Engineer: A phenylalanine, the last of three in a row on a helix, stands out at this site on sterol carrier protein from Planococcaceae. Our binder is an antibody Fv, numbered sequentially along each chain.

The target sequence is MSGVAINNLIEKIDQDGSGLRGYKNTIQFEFTDVGETYNVQFLEDKAVVVDEVERAACVVQITSENFEKLVAGELNPQTAFFFGKIKAKGDLSQLLKLSSILDYYQK

The starting design is VH: EVQLVESGPGLVKPSETLSLTCTVSRFSDGLYVLTWIRQPPGKGLEWIGGIASNGRTFYSSWAKSRVTISVDTSKNQFSLKLSSVTAADTAVYYCARIPYSETGGFSGLDLWGQGTLVTVSS VL: DIQMTQSPSSLSASVGDRVTITCQSIKSSEGIPLGWYQQKPGKAPKLLIYEASKLQSGVPSRFSGSGSGTDFTLTISSLQPEDFATYYCAGQDVFTGLMTFGQGTKVEIK

Computed backbone of the complex, before any changes:
Amino acid sequence: MSGVAINNLIEKIDQDGSGLRGYKNTIQFEFTDVGETYNVQFLEDKAVVVDEVERAACVVQITSENFEKLVAGELNPQTAFFFGKIKAKGDLSQLLKLSSILDYYQK
Amino acid sequence: EVQLVESGPGLVKPSETLSLTCTVSRFSDGLYVLTWIRQPPGKGLEWIGGIASNGRTFYSSWAKSRVTISVDTSKNQFSLKLSSVTAADTAVYYCARIPYSETGGFSGLDLWGQGTLVTVSS
Amino acid sequence: DIQMTQSPSSLSASVGDRVTITCQSIKSSEGIPLGWYQQKPGKAPKLLIYEASKLQSGVPSRFSGSGSGTDFTLTISSLQPEDFATYYCAGQDVFTGLMTFGQGTKVEIK
């Protein structure tokens, strides 16, 4: 389920990349319930999953269920981090950018 | 219904440790942050710090060296310890919460205790 | 390290007046939710407004909040006798967990 939700988000971005507002960075999602990792590379007007990265700007540790809520607009990334529902490391300001991106594509 | 009640000694001697407990009538199934705020007599509100449901702590810059905040969910209690007190630490101390909302932004401090006065005096 | 400055520090008004209180963040940071609180003498503060403009449940609709970025306003459209109190804004940094209160605005009867 985690890979489907990621691919659906990427498809929305590919159809209309303007929601990234030029964002260029890599966020790694570690799915703690299934042991899978996805590196999502945002490239200003599109996004791709890459197999390996030297360094992601932010690493988000989340369950598959919570990630599905995240992309569906049922979970806010920065509030989830603040209250301890998800864990994150690296550049935590990227959670604000992620929240903005997800708000755009949930419509 | 959730209620917060502060308790602890009303008088603390200089250089000693101030210890306060906030009793939560029921820890809810939801996530939240429990916080401590103080108000010196006749002055404004000053945030001290807080603790999230998962044990993550937050401290104001002045509090980092002097304050320990902890939670004991088995006793429905969360605690404040403030070391090396002076007269400047005389205040009403409040506990309060920020409730979690999955889809909402940040709710404010929607529930406060009644406050307890702590006087630092010899 | 958020700093919040309220204006004015006090004001006098009559029942029925429109009252406006402002709050300014000196160190602006994106993602700083802003709340407004009312405190009467001897009582704990009470939440009025969260996320700058959202009315807390049970708070009369004469209270409203507006603003974004660094500048925020609390408005009482028609002051009532029970509204004479001290008002505080508060900002929350979602990444550090820091919260900061403004210094307060005392609303007194004229």

Where do they meet?

Analyst: Heavy-chain loops surround that residue, target Phe83, and its neighbor Phe82. Heavy Glu102 forms salt bridges with target Lys69 and Lys85, while light Phe95 rests on target Leu92, Ser93 and Leu96. All structures and binding effects here are predictions and may be mistaken.

Engineer: Taking that design as the reference, what does heavy phenylalanine 106 to tyrosine do in CDR-H3?

Analyst: It is predicted to strengthen binding, and becomes the reference. Surprisingly, the old ring packs against target Gln78, Thr79, Phe82 and Phe83, while tyrosine keeps no steady contact. Heavy Ala52 and Asn54 now engage target Phe83, Asn54 with a backbone hydrogen bond, although heavy Leu31, Val33 and Arg56 lose some packing. The added hydroxyl may favor a shifted fit.

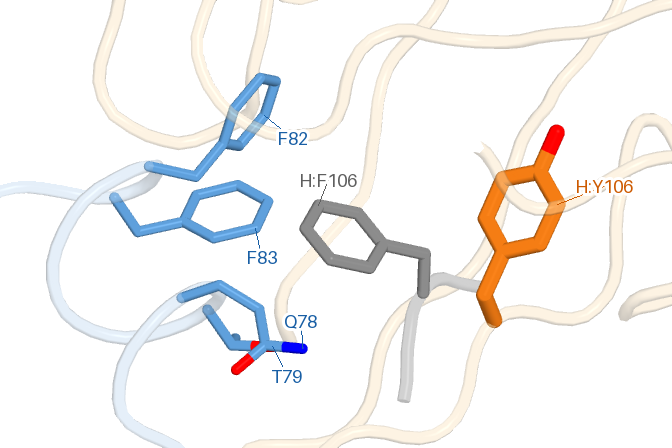
Heavy phenylalanine 106 (old side chain, gray) to tyrosine (new, orange), with target Gln78, Thr79, Phe82 and Phe83 in blue. Only one of the repeated predictions is pictured each time, with dashes for its possible hydrogen bonds; the text follows the consensus of the predictions, so the two can differ.

Engineer: What about heavy alanine 52 to tyrosine, heavy glycine 104 to tryptophan and light glycine 97 to phenylalanine together?

Analyst: Predicted affinity decreases sharply, and no reliable pose emerges. In the reference, heavy Ala52 sits against target Phe83, heavy Gly104 grazes target Asn76 and Thr79, and light Gly97 grazes target Phe82. Large rings may crowd these spots, but none can be singled out.

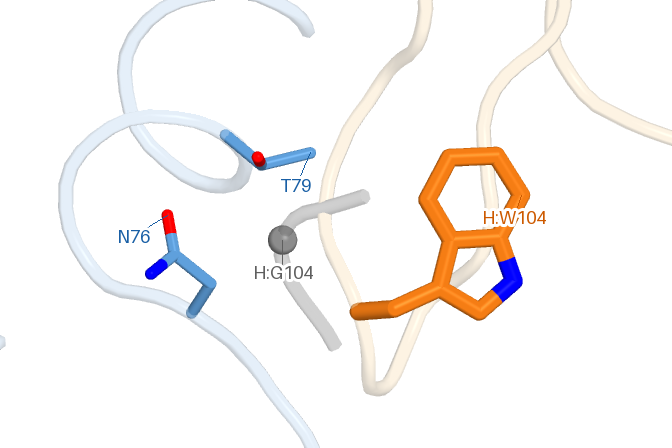
Heavy glycine 104 to tryptophan, overlaid on the reference pose near target Asn76 and Thr79.

Engineer: And heavy glycine 104 to arginine alone?

Analyst: That is predicted to be tolerated, with no real gain, so the reference stays. Arginine brushes target Asn76 and no longer touches Thr79. A long, flexible side chain apparently fits here without finding a useful partner.

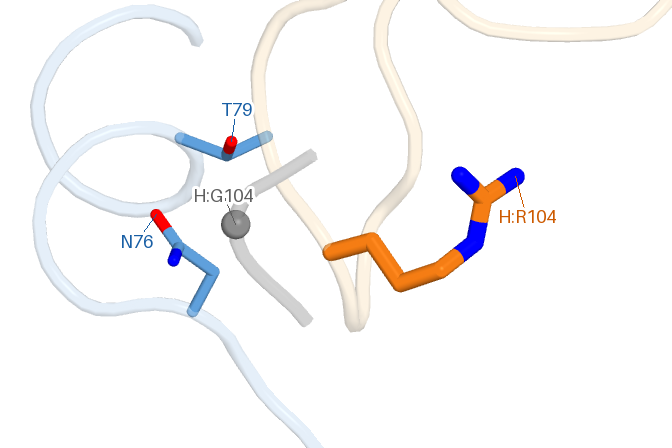
Heavy glycine 104 to arginine, with target Asn76 and Thr79.

Engineer: Suppose the heavy chain takes tyrosine 32 to phenylalanine, arginine 56 to valine and tyrosine 100 to phenylalanine.

Analyst: The mutant is predicted to bind far more weakly, with no dependable placement on the target. In the reference, heavy Tyr32 skims target Phe83, heavy Tyr100 packs against it, and heavy Arg56 hydrogen-bonds to the target Phe82 backbone. Valine's side chain cannot make that bond, and both tyrosines lose hydroxyls, so several causes are possible.

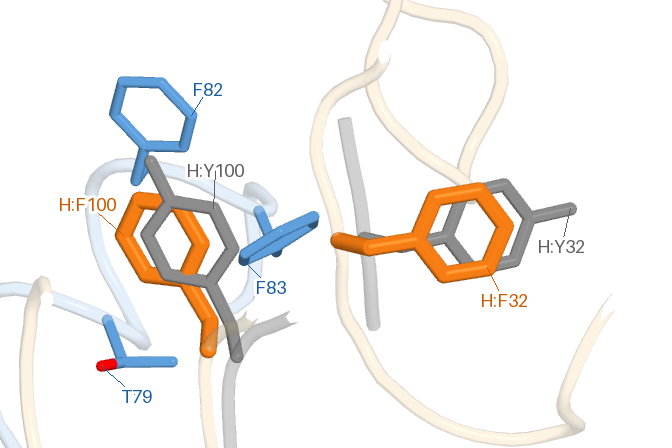
Heavy tyrosines 100 and 32 to phenylalanine, with target Thr79, Phe82 and Phe83.

Engineer: How does heavy tyrosine 32 to asparagine fare in CDR-H1?

Analyst: It is predicted to be severely damaging. Either residue only skims target Phe83, but heavy Leu31 and Ala52 lose their packing there, and heavy Asn54 loses its backbone hydrogen bond. New packing by heavy Val33, Arg56 and Ile98 does not compensate. The tyrosine may brace the loops around target Phe83.

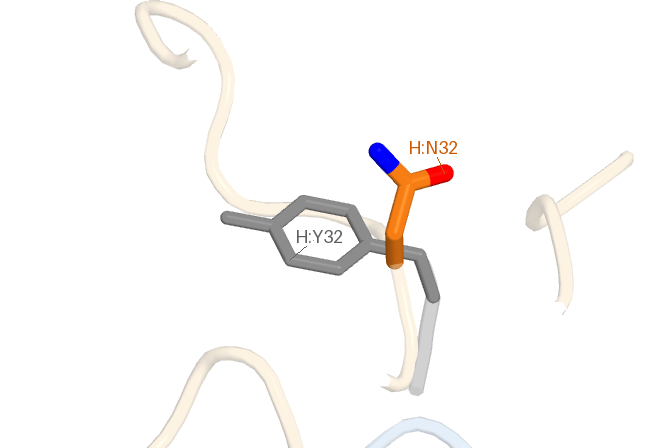
Heavy tyrosine 32 to asparagine, with the old binder overlaid on the new pose and no target residue close enough to draw.

Engineer: What comes of heavy leucine 31 to glutamate, heavy glycine 104 to tyrosine and light glycine 97 to lysine?

Analyst: Predicted affinity decreases greatly. Heavy Glu31 still lies against target Phe83, heavy Tyr104 has no lasting contact, and light Lys97 now packs against target Phe82. Heavy Ala52 and Tyr100 gain packing too. Charges beside hydrophobic rings may cost more in lost hydration than the contacts repay, though no substitution is isolated.

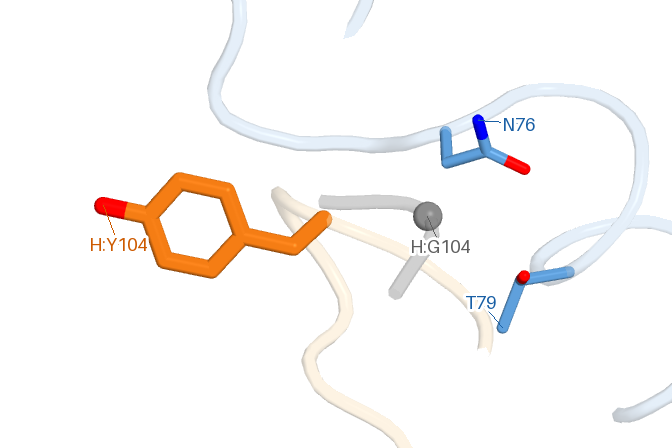
Heavy glycine 104 to tyrosine, with target Asn76 and Thr79.

Engineer: Consider heavy asparagine 54 to serine, heavy serine 101 to proline and light glutamate 30 to isoleucine.

Analyst: Together they are predicted to weaken binding. Heavy Ser54 only grazes target Phe83 and Gly84, lacking asparagine's packing and hydrogen bond, and the other two positions lose their faint contacts. Heavy Arg56 and Glu102 also lose hydrogen bonds to the target backbone, despite some added packing elsewhere. Serine may be too short, or proline may distort CDR-H3.

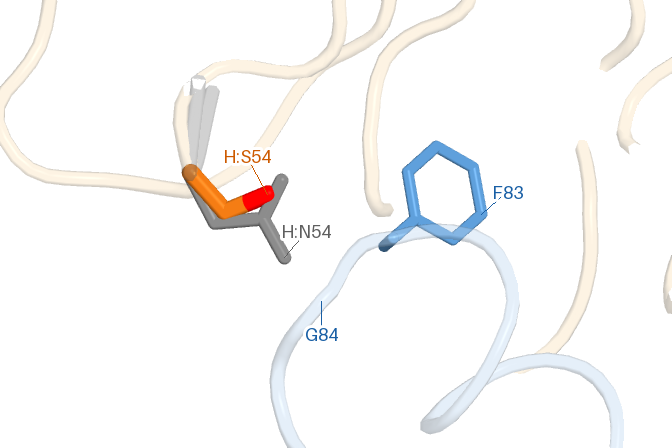
Heavy asparagine 54 to serine, with the old binder overlaid on the new pose near target Phe83 and Gly84.

Engineer: What if the heavy chain has leucine 31 to isoleucine, tyrosine 100 to phenylalanine and glutamate 102 to proline?

Analyst: This is predicted to be highly damaging, and the pose becomes uncertain. In the reference, heavy Glu102 packs against target Leu75, pairs backbone to backbone with target Asn76 and forms a salt bridge with target Lys85. Proline has neither the charge nor a backbone NH. That could explain it, but the other substitutions both alter residues touching target Phe83.

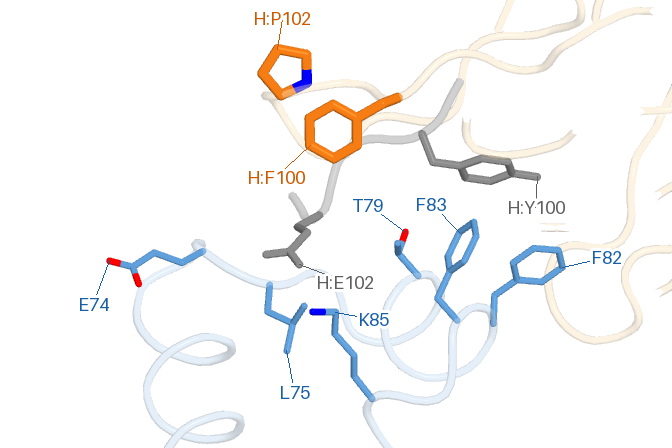
Heavy glutamate 102 to proline and tyrosine 100 to phenylalanine, overlaid on the reference pose near target Leu75, Phe83 and Lys85.

Engineer: How about heavy aspartate 29 to asparagine, heavy phenylalanine 58 to tyrosine and light proline 33 to arginine?

Analyst: The combination is predicted to bind much more weakly, without a trustworthy pose. Of the original residues, only heavy Phe58 steadily touches the target, at Phe82. A hydroxyl might fit poorly there, but altered loop shapes are also possible.

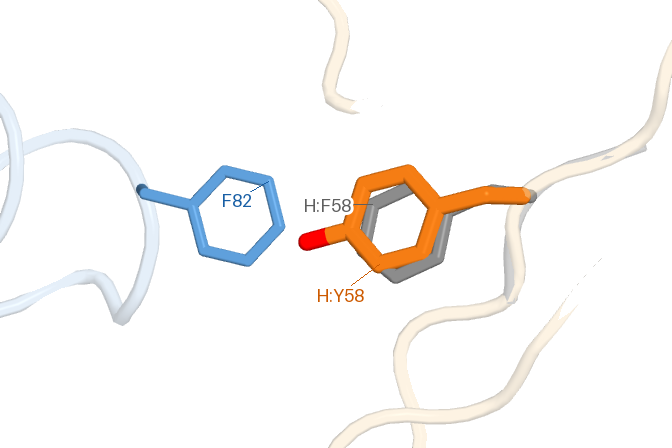
Heavy phenylalanine 58 to tyrosine, overlaid on the reference pose near target Phe82.

Engineer: What does light glutamate 30 to phenylalanine do in CDR-L1?

Analyst: Predicted affinity is essentially unchanged, so it is not kept. Glutamate brushes target Leu96 and Lys97, whereas phenylalanine packs against Leu96. The hydrophobic gain may merely offset a lost attraction to the lysine.

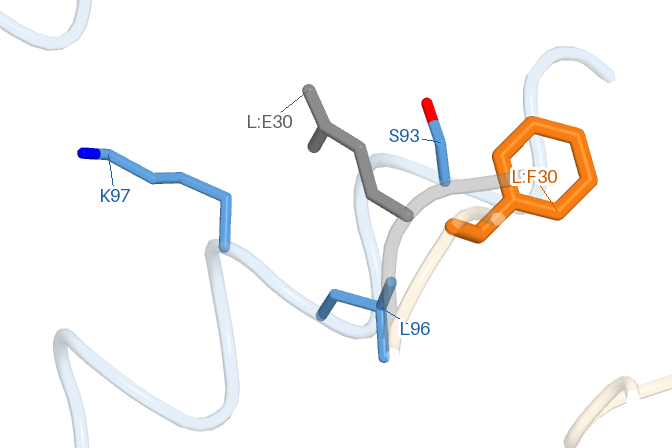
Light glutamate 30 to phenylalanine, with target Ser93, Leu96 and Lys97.

Engineer: And heavy serine 53 to glycine in CDR-H2?

Analyst: It is predicted to weaken binding. Serine's faint contact with target Phe83 disappears, though heavy Tyr100 gains packing on target Phe82. Glycine may loosen the loop that presents heavy Ala52 and Asn54.

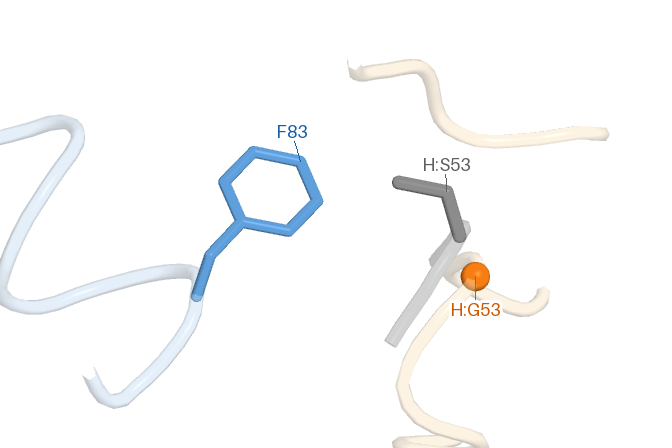
Heavy serine 53 to glycine, with target Phe83.

Engineer: What happens with light proline 33 to arginine by itself?

Analyst: This mutant is predicted to bind more tightly and becomes the reference. Proline has no steady contact, while arginine just reaches target Asn76 and Thr79. A long polar side chain may suit that polar edge, though such faint contacts explain little. The earlier loss therefore probably involves the accompanying heavy substitutions.

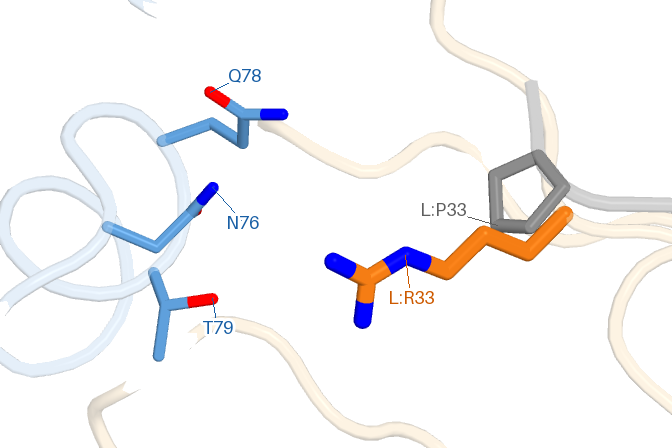
Light proline 33 to arginine, with target Asn76, Gln78 and Thr79.

Engineer: Take heavy phenylalanine 58 to leucine, heavy glutamate 102 to aspartate and light leucine 34 to phenylalanine.

Analyst: Predicted affinity increases, and all three enter the reference. Heavy Leu58 still packs against target Phe82, and heavy Asp102 preserves glutamate's interactions with target Leu75, Asn76 and Lys85. Light position 34 has no steady target contact either way. The substitutions retain hydrophobicity and charge, but the unchanged contacts do not reveal which helps.

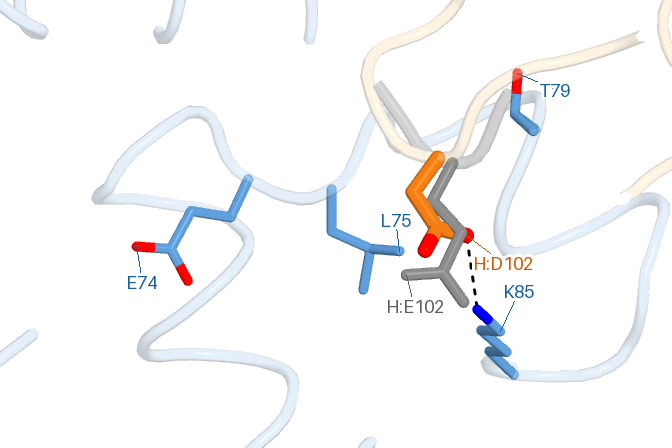
Heavy glutamate 102 to aspartate, with target Glu74, Leu75, Thr79 and Lys85.

Engineer: What about heavy tyrosine 100 to phenylalanine, heavy glycine 104 to leucine and light threonine 96 to valine?

Analyst: They are predicted to weaken binding greatly. Heavy Phe100 keeps target Phe83 and adds Thr79, heavy Leu104 loses glycine's faint contacts, and light Val96 skims target Phe82 as threonine does. Light Phe95 loses target Ser93. These small shifts hardly explain the drop. Every mutant containing heavy Phe100 fares badly, but it never appears alone.

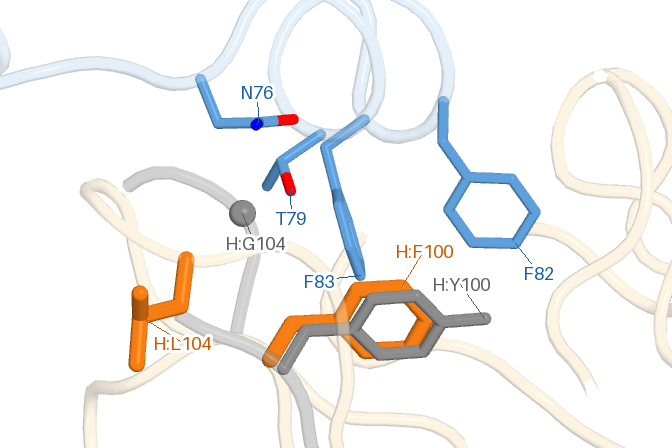
Heavy tyrosine 100 to phenylalanine and glycine 104 to leucine, with target Asn76, Thr79, Phe82 and Phe83.

Engineer: And heavy tyrosine 32 to leucine?

Analyst: Predicted affinity decreases steeply. Both residues merely skim target Phe83, so contacts offer no explanation. With polar asparagine and hydrophobic leucine each unfavorable, tyrosine probably has a structural role within the antibody.

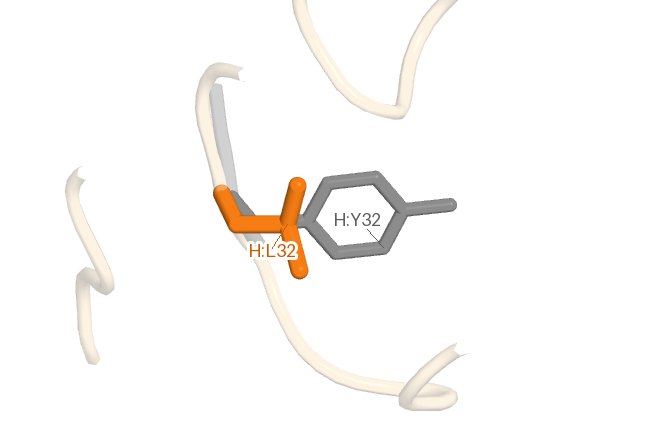
Heavy tyrosine 32 to leucine, with no target residue near enough to draw.

Engineer: How do heavy serine 101 to aspartate, heavy aspartate 102 to glycine and light phenylalanine 95 to tyrosine fare?

Analyst: The set is predicted to be strongly damaging. Heavy Asp101 loses serine's slight contact with target Thr79. Heavy Gly102 only grazes target Glu74, giving up Leu75, Asn76 and the Lys85 salt bridge, although heavy Thr103 takes over the Asn76 backbone bond. Light Tyr95 still packs against target Gln78, Phe81 and Leu95, but trades packing on Leu92, Ser93 and Leu96 for hydrogen bonds to the Leu92 and Leu96 backbones. The lost salt bridge or a hydroxyl among leucines could be responsible.

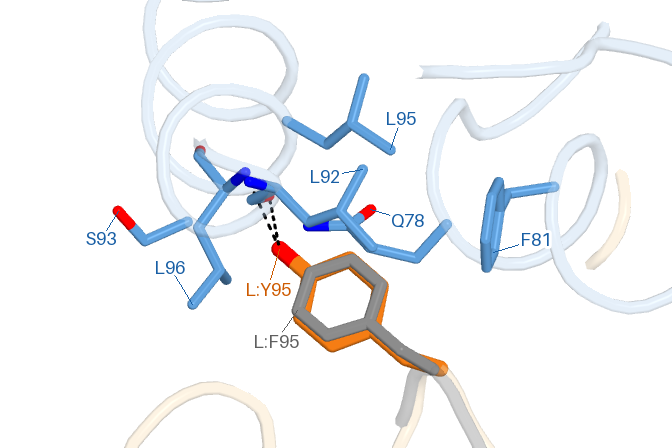
Light phenylalanine 95 to tyrosine, with target Gln78, Phe81, Leu92, Ser93, Leu95 and Leu96.

Engineer: Which design comes out best overall?

Analyst: The one carrying heavy Leu58, Asp102 and Tyr106 with light Arg33 and Phe34. It is predicted to bind far more tightly than the start, with a confidently modelled interface.

Its sequence is VH: EVQLVESGPGLVKPSETLSLTCTVSRFSDGLYVLTWIRQPPGKGLEWIGGIASNGRTLYSSWAKSRVTISVDTSKNQFSLKLSSVTAADTAVYYCARIPYSDTGGYSGLDLWGQGTLVTVSS VL: DIQMTQSPSSLSASVGDRVTITCQSIKSSEGIRFGWYQQKPGKAPKLLIYEASKLQSGVPSRFSGSGSGTDFTLTISSLQPEDFATYYCAGQDVFTGLMTFGQGTKVEIK

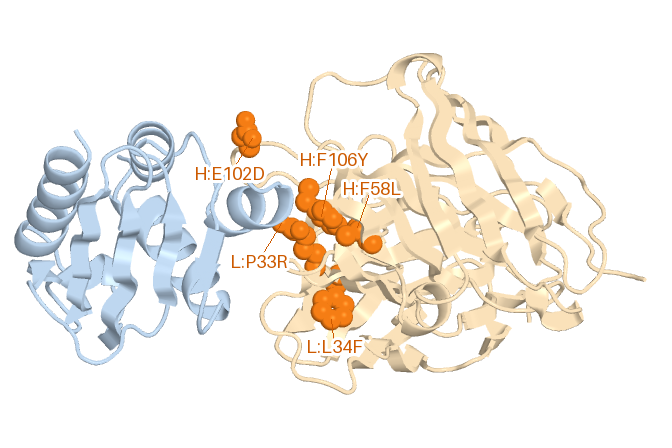
The final complex, with the target pale blue, the binder pale orange and side chains that differ from the start as orange spheres.

Engineer: So what does this target want?

Analyst: The predictions favor hydrophobic cover for its phenylalanines: heavy Leu31, Ala52 and Tyr100 on target Phe83, and heavy Val33 and Leu58 on target Phe82. Heavy Asn54 and Arg56 supply hydrogen bonds to the backbone there. An acidic residue at heavy 102 pairs with target Lys85, and light Phe95 lies among target Phe81, Leu92, Leu95 and Leu96. Tyrosine at heavy 32 and 106, serine at heavy 53 and arginine at light 33 are favored despite little direct contact.

They argue against asparagine or leucine at heavy 32 and glycine at heavy 53. Less certainly, since the evidence comes from combinations, avoid new charges or bulky rings beside target Phe82 and Phe83, removing the heavy Tyr100 hydroxyl, and losing the acid at heavy 102.